# Side-chain changes in a nanobody against a bacterial cupin type-2 domain

Target, a bacterial cupin type-2 domain-containing protein: MKVIDYREVVPTAFPAPAAGTTGRVVLGKADGAVNFCMRVIEFAPDGETSLHSHPWEHEQFVHEGTGRVFIEDRWFDVGPGSVLFIPSGVTHQIKNTGKGSLVFVCLVPPFAPELL

Starting nanobody: QVQLVESGGGLVQAGGSLRLSCAASGNISSIKVYGWYRQTPGSQRELVATITYEGNTDAGNTNYVDSVKGRFTISGDNAKNTVYLQMSSLKPEDTAVYYCNLWVPRNGTWEGYDYWGQGTQVTVSS

Backbone model:
């Protein structure tokens, strides 16, 4: 059983994109969560991923901030309350286009690497 | 660079079994996802099964598409960078070229590289 503020989890800094991009595994295998892993991903202003793909899906909810997300063949503007599904193997990219942090709740399947 | 070599394909009667192997060589991340994919002429390559390792001592976490659950088993020897697909109760619709895939992270991030084997033919006669 776990009820916490996500900021209590020590973040992992990612080497790319720009500084200030972090990830937190807030619920995962260490908690006995076997159906999916919940991460909170935070992008500093101007932060972005590369264009990439991997063999697992994302289900995402924008908690805070504004940005753009590339999925397959086009860009989508996102902001608080936006819901995204990125299918397994589909090329995608996330960019923070706002002046503050862009914060996503991100779910991945239990077979996905948790810190990615 | 990473290289993948599949083996174990062939001709088998419906209801039969085959075991595919994939040996990976090169400098391979401790975090990685092996996959088996299959393709018929005129179709896109489709996922069959994956096994995910989050470290050199990890036993692996498996995933299967619904059409092969209960019939196919993915397994691996993480220390040898080798994965297997045990295929049982084979059906004519399992006929395809089977490809080994390896996904590895770039610099420990969600960004990564895919590597593909050459493929091995599996033919299931009715």
């Amino acid at each position: 059983m776990k009820v916490i503020d996500y900021r209590e989890v020590v973040p992992t800094a990612f080497p790319a994109p720009a500084a200030g991009t972090t990830g937190r595994v807030v619920l995962g295998k260490a908690d006995g969560a076997v159906n999916f892993c919940m991460r909170v991903i935070e992008f500093a202003p101007d932060g972005e991923t590369s264009l990439h793909s991997h063999p697992w899906e994302h289900e995402q909810f924008v908690h805070e901030g504004t940005g753009r997300v590339f999925i397959e063949d086009r860009w989508f503007d996102v902001g608080p309350g936006s819901v995204l599904f990125i299918p397994s193997g589909v090329t995608h990219q996330i960019k923070n286009t706002g002046k503050g942090s862009l914060v996503f709740v991100c779910l991945v399947p239990p077979f996905a690497p948790e810190l990615l | 660079q990473v290289q993948l070599v599949e083996s174990g394909g062939g001709l088998v009667q419906a209801g039969g079994s085959l075991r595919l192997s994939c040996a990976a060589s090169g400098n391979i991340s401790s975090i990685k996802v092996y996959g088996w994919y299959r393709q018929t002429p005129g179709s896109q390559r489709e996922l069959v099964a994956t096994i995910t390792y989050e470290g050199n001592t990890d036993a692996g976490n498996t995933n299967y598409v619904d059409s092969v659950k209960g019939r196919f088993t993915i397994s691996g020897d993480n220390a040898k960078n080798t994965v297997y697909l045990q295929m049982s109760s084979l059906k004519p619709e399992d006929t395809a070229v089977y490809y080994c895939n390896l996904w590895v992270p770039r610099n420990g991030t969600w960004e990564g590289y895919d590597y593909w084997g050459q493929g091995t033919q599996v033919t299931v006669s009715s």

The site consists mostly of target loops: F14 and P15, the stretch from T49 to W56, and the tail from P110 to L116. The nanobody's CDR3 reaches all three, while CDR1, CDR2 and nearby framework residues lean mainly on the tail. Numbering is sequential along each chain and follows no antibody scheme.

All structures and binding outcomes here are computed, and none has been measured. Each design changes the best nanobody so far, called the reference, and is compared with it.

## Design 1: I31V + R106Y

Binder I31, in CDR1, rests on target P113, and R106, in CDR3, grazes target S50. The combined change is predicted to hurt binding. V31 still meets the proline, while Y106 finds no stable partner. A smaller hydrophobic surface or the lost charge could be responsible. The starting nanobody remains the reference.

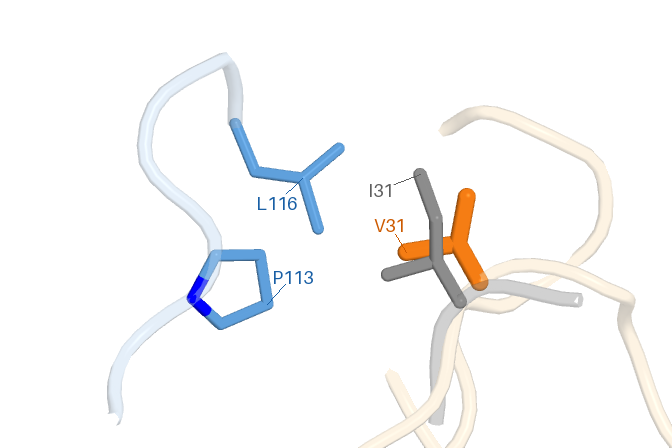
I31V beside target P113 and L116, with the old side chain gray, the new one orange and target residues blue. In every panel, a dashed line is a polar contact in that particular model; only those that persist from model to model count as bonds in the text.

## Design 2: E54K

In CDR2, E54 forms a salt bridge with target K29, lies against target P113 and hydrogen-bonds to the backbone of target E114. E54K leaves the nanobody a weaker predicted binder and is discarded. No reliable pose emerges, but a lysine facing another lysine would plausibly turn attraction into repulsion.

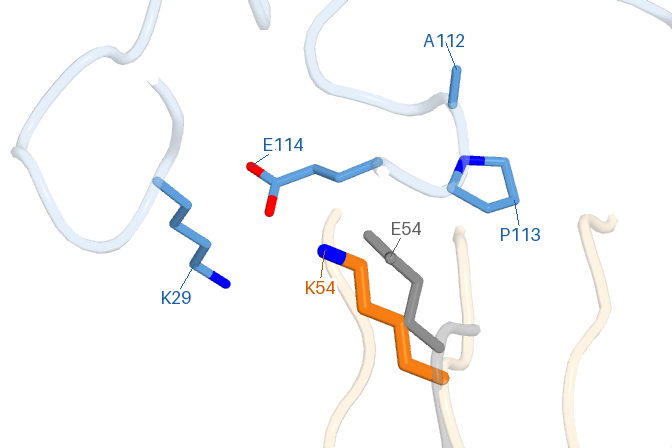
E54K with target K29, A112, P113 and E114.

## Design 3: N107D + G108P

These CDR3 residues only brush the target, N107 at P15 and G108 at L116. Owing to N107D + G108P, the modelled complex weakens, and neither is kept. D107 remains marginal, whereas P108 settles against target P15, A16 and P17. Added contact does not explain a loss; proline's rigidity or the new charge may suit the loop poorly.

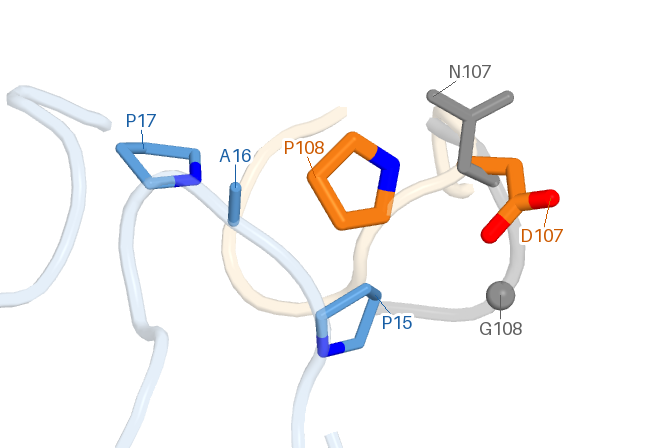
N107D + G108P near target P15, A16 and P17, with the old binder laid onto the new pose.

## Design 4: G108W + W110I

Binder G108 skims target L116, while W110 in CDR3 fills a pocket of target F14, T21, I41, F43, T49, H52 and L116. Under G108W + W110I, predicted affinity goes down, so the reference stands.

W108 covers target F14, P15 and L116. I110 retains only F14 and T49, with a backbone hydrogen bond to target H52, and binder R106 gains a hydrogen bond to target S50. The new contacts may not repay the emptier pocket, although neither change can be blamed alone.

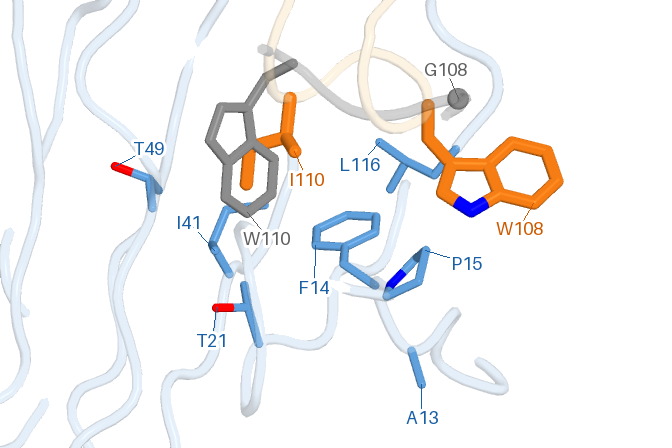
G108W + W110I among target A13, F14, P15, T21, I41, T49 and L116.

## Design 5: E111M + D114H

In CDR3, E111 hydrogen-bonds to the side chain and backbone of target S50 and touches target H52, while D114 hardly reaches target S53. The paired change is predicted to help binding greatly, and this design becomes the reference.

M111 gives up the hydrogen bonds but spreads across target P17, A18, T49, S50 and H52. H114 bonds to both the side chain and backbone of target S53. Elsewhere, binder T50 meets target P55, R106 meets target P17, and N107 bonds to the backbone of target A16, though W110 leaves target T49. A flexible hydrophobe may suit the proline and alanine surface better than a carboxylate, which is costly to strip of water. The two changes share the credit.

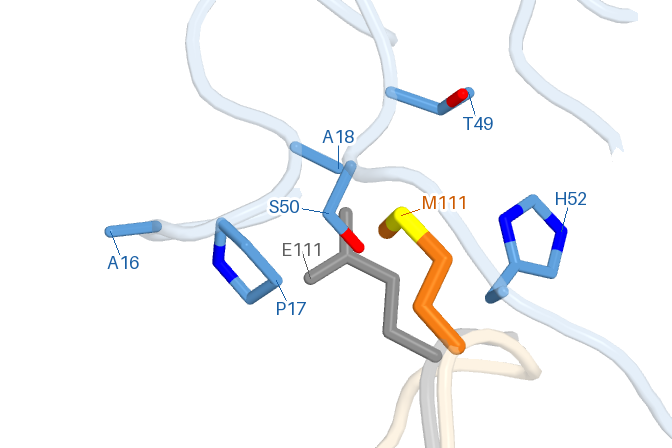
E111M with target A16, P17, A18, T49, S50 and H52.

## Design 6: T109S

T109, in CDR3, lies against target F14. T109S leaves the nanobody about an equally good binder in the prediction and is not adopted. Serine keeps the contact, suggesting that threonine's methyl group adds little in this setting.

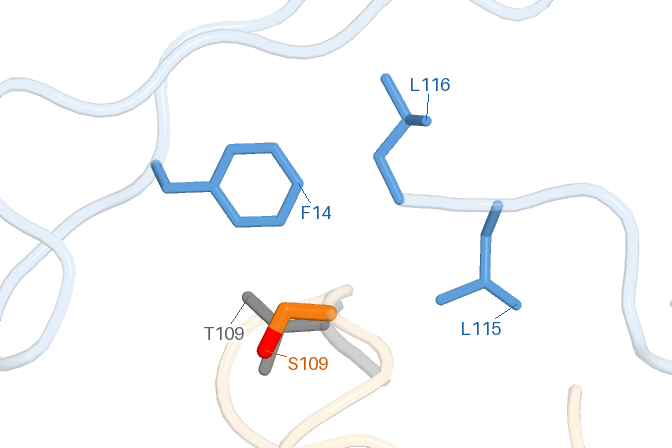
T109S near target F14, L115 and L116.

## Design 7: W103Y

The indole of CDR3 residue W103 lies across target H54, P55, W56 and P113. Owing to W103Y, the predicted complex weakens sharply, and tryptophan stays. Tyrosine holds H54 and W56 but loses the prolines. Binder V33 slides from target P55 to W56, while R106 and T109 lose their target contacts. The smaller ring apparently cannot bridge the central loop and the tail.

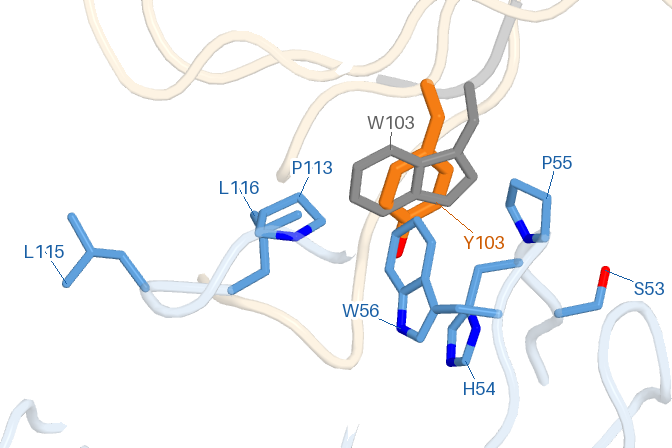
W103Y with target S53, H54, P55, W56, P113, L115 and L116.

## Design 8: V33L + N107Y

V33, in CDR1, touches target P55 and P113, and binder N107 hydrogen-bonds to the backbone of target A16. Under V33L + N107Y, computed affinity goes down steeply, and both are dropped.

L33 trades target P113 for W56, and Y107 rests on target P15 without the hydrogen bond. Binder W103 also loses target P55, and R106 and M111 lose target P17. Either larger side chain could be displacing its neighbours.

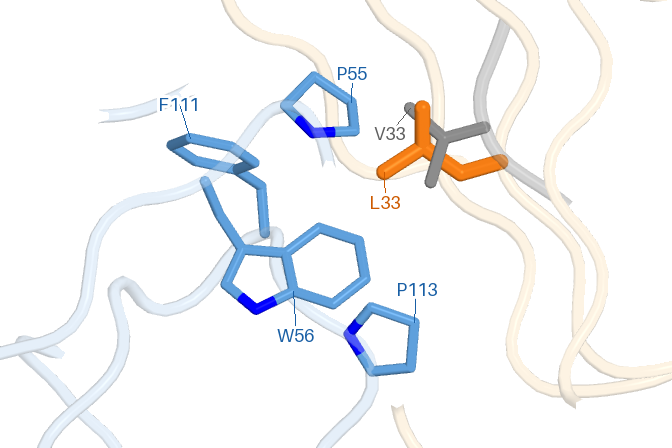
V33L with target P55, W56, F111 and P113.

## Design 9: N56G

N56, in CDR2, has no lasting contact with the target. The N56G change is roughly neutral for predicted binding, and the reference is unchanged. Glycine makes no stable contact either, as expected of a position outside the interface.

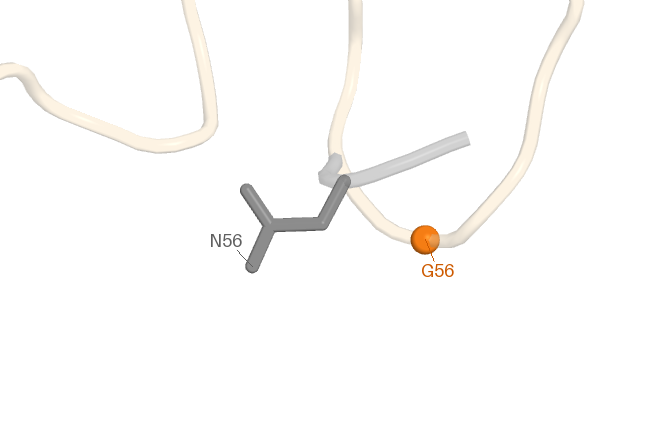
N56G, with no target residue close enough to draw.

## Design 10: W103A

Alanine replaces the binder ring that spans target H54, P55, W56 and P113. W103A leaves the nanobody a much weaker predicted binder and is rejected. The complex has no dependable pose. Together with W103Y, this suggests that the site needs the breadth of the whole indole.

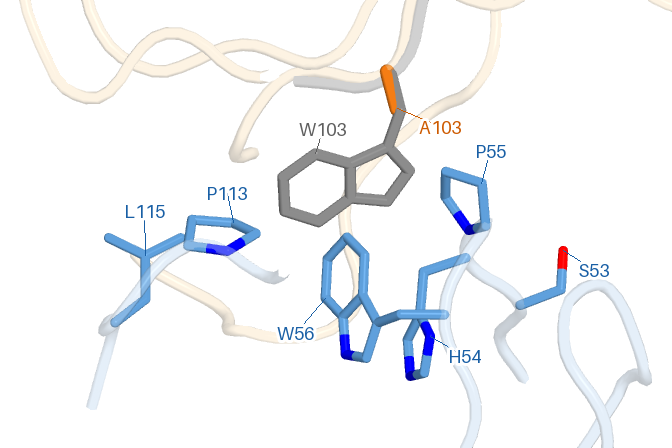
W103A laid onto the earlier design's pose, with target S53, H54, P55, W56, P113 and L115.

## Design 11: W110I

In the current reference, W110 contacts target F14, H52 and L116 and hydrogen-bonds to H52. Owing to W110I, the modelled complex strengthens, and this design becomes the reference.

I110 sits differently, against target H54, W56, L115 and L116, and forms a backbone-to-backbone hydrogen bond with L116. The compact, branched side chain may let the target's tail close against CDR3. In design 4, with W108 and without M111 and H114, isoleucine stayed by target F14 and T49, so its benefit seems to depend on the surrounding loop.

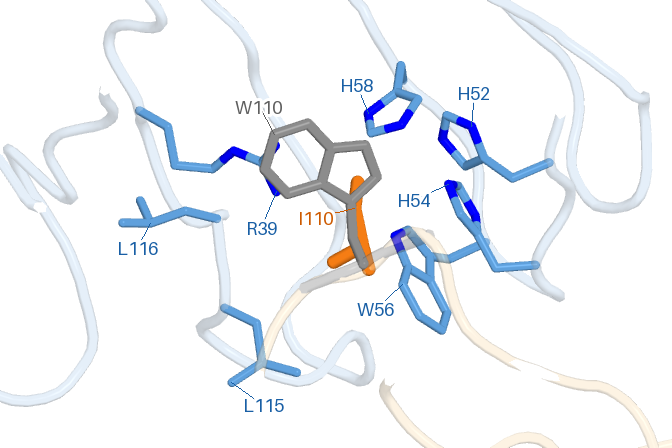
W110I among target R39, H52, H54, W56, H58, L115 and L116.

## Design 12: T52Y

In CDR2, T52 hydrogen-bonds to the backbone of target F111 and touches both that residue and target P113. Under T52Y, predicted affinity goes down, so threonine is retained.

Tyrosine covers target F111, A112 and P113 but loses the hydrogen bond. Nearby, binder E54 loses its hold on target P113 and the E114 backbone. The bulky ring probably disturbs a close polar fit along the tail.

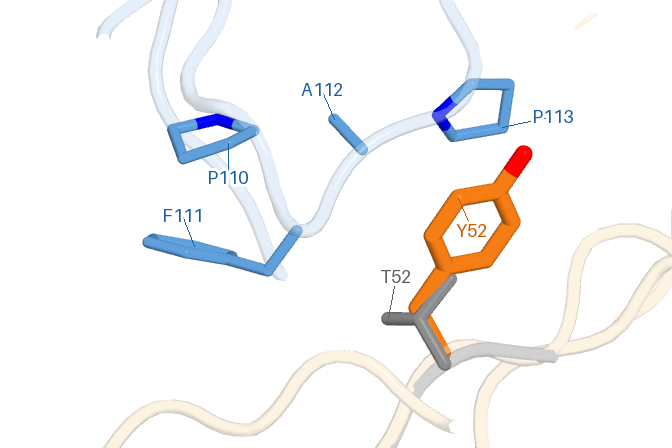
T52Y beside target P110, F111, A112 and P113.

## Design 13: S29N + T109S

S29, in CDR1, makes no persistent target contact, and binder T109 leans on target F14. The double change is predicted to hurt binding and is set aside. N29 remains unengaged, while S109 moves to target P15. Serine held F14 in design 6, so threonine may matter more beside I110, though this pair cannot establish that.

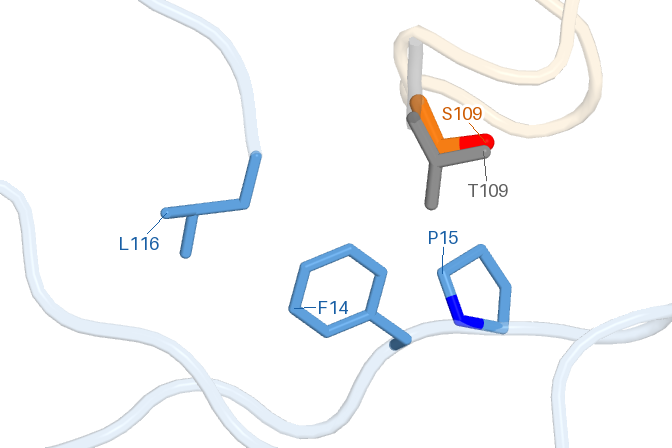
T109S with target F14, P15 and L116.

## Design 14: G108L + M111E

Binder G108 just grazes target L115, and M111 spans target P17, A18, T49, S50 and H52. G108L + M111E leaves the nanobody a weaker predicted binder, and the reference holds.

L108 reaches target T12. Glutamate regains its hydrogen bonds to target S50 but loses P17 and A18, while binder V33 and W103 come off target P55. This fits a preference for hydrophobic coverage at 111, although the leucine could also be responsible.

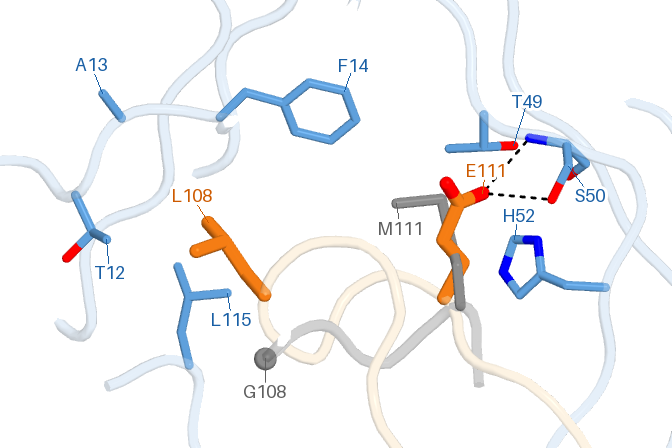
G108L + M111E with target T12, A13, F14, T49, S50, H52 and L115.

## Design 15: S29N

Binder S29, which has no regular target partner, now changes alone. With S29N, the predicted complex stays about as stable as before, and the change is not kept. Asparagine likewise has no partner. The loss in design 13 therefore more likely reflects T109S, or the combination.

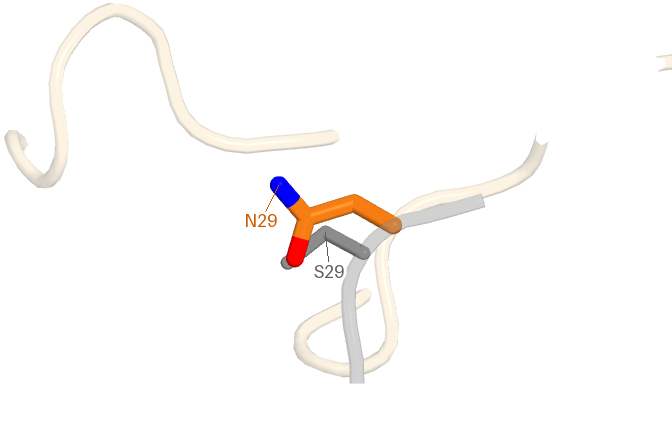
S29N, with no target residue near enough to be shown.

## Design 16: W103T + H114L

Binder W103 covers target H54, P55, W56 and P113, and H114 hydrogen-bonds to target S53. Under W103T + H114L, expected affinity goes down drastically, and both are discarded. No trustworthy pose results. Leucine's side chain cannot form hydrogen bonds, but the earlier changes at 103 suggest that removing the indole could suffice to explain the loss.

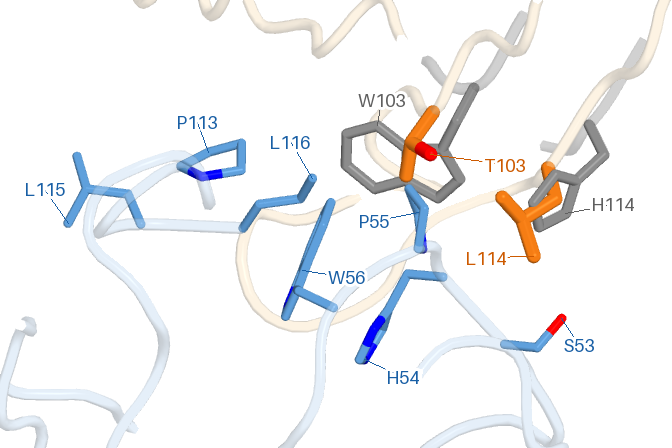
W103T + H114L with target S53, H54, P55, W56, P113, L115 and L116.

## Design 17: G108A + I110L

Binder G108 lightly touches target L115, while I110 contacts target H54, W56, L115 and L116, bonding to the L116 backbone. The joint change is predicted to hurt binding severely and is not carried forward.

A108 merely skirts target F14 and L116. L110 shifts to target F14 and T49, with a backbone hydrogen bond to target H52, as I110 did in design 4. Binder W103 loses target P55 and P113. Either the different branching or the loss of glycine's flexibility may reshape CDR3.

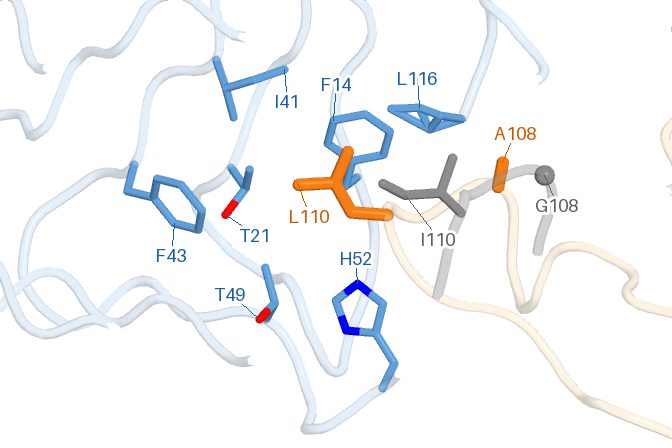
G108A + I110L among target F14, T21, I41, F43, T49, H52 and L116.

## Design 18: R106K + T109Y

Binder R106 rests on target P17, and T109 on target F14. R106K + T109Y leaves the nanobody a far weaker predicted binder, so the reference is kept.

K106 has no stable contact, and Y109 turns to target L115 and L116. Binder I110 picks up target F14 and T49, while V33 and W103 lose target P55. Tyrosine may compete with I110 for the tail, and lysine lacks arginine's flat face for lying against proline.

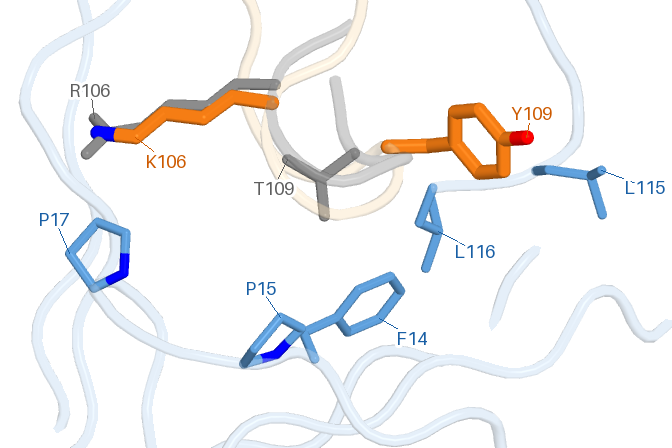
R106K + T109Y with target F14, P15, P17, L115 and L116.

## What the target favors

The best nanobody is design 11, which carries W110I + E111M + D114H. It is predicted to bind far better than the start, with a confidently modelled interface.

Final sequence: QVQLVESGGGLVQAGGSLRLSCAASGNISSIKVYGWYRQTPGSQRELVATITYEGNTDAGNTNYVDSVKGRFTISGDNAKNTVYLQMSSLKPEDTAVYYCNLWVPRNGTIMGYHYWGQGTQVTVSS

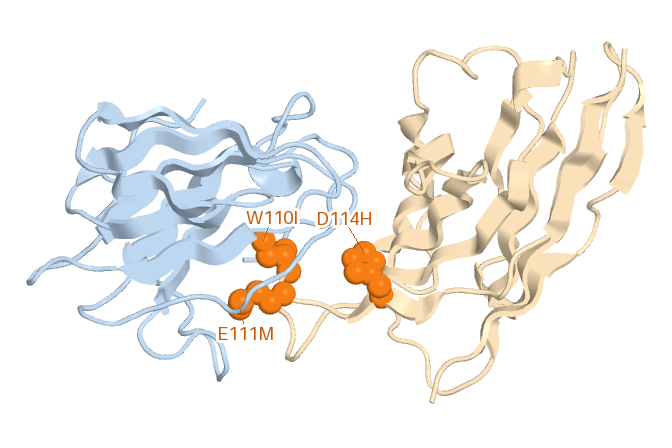
The whole final complex, with the target pale blue, the binder pale orange and side chains that differ from the start as orange spheres.

The predictions favor tryptophan at binder position 103, bridging the target's H54 to W56 loop and P113. In CDR2, they favor a small hydrogen-bonding threonine at 52 against the target F111 backbone and an acidic residue at 54 opposite target K29. Methionine at 111, over target P17 and A18, and histidine at 114, bonded to target S53, are favored as a pair. With those present, isoleucine at 110 suits the target's terminal leucines.

The computed results argue against shrinking binder residue 103, enlarging 52 or placing a positive charge at 54. They also support keeping V33, R106, N107, G108 and T109, though more tentatively, since the losses there all come from paired changes. Binder positions 29 and 56 tolerate the changes tried. Several designs with large predicted losses pull V33 or W103 off target P55, so new contacts appear worthwhile only when that central packing survives.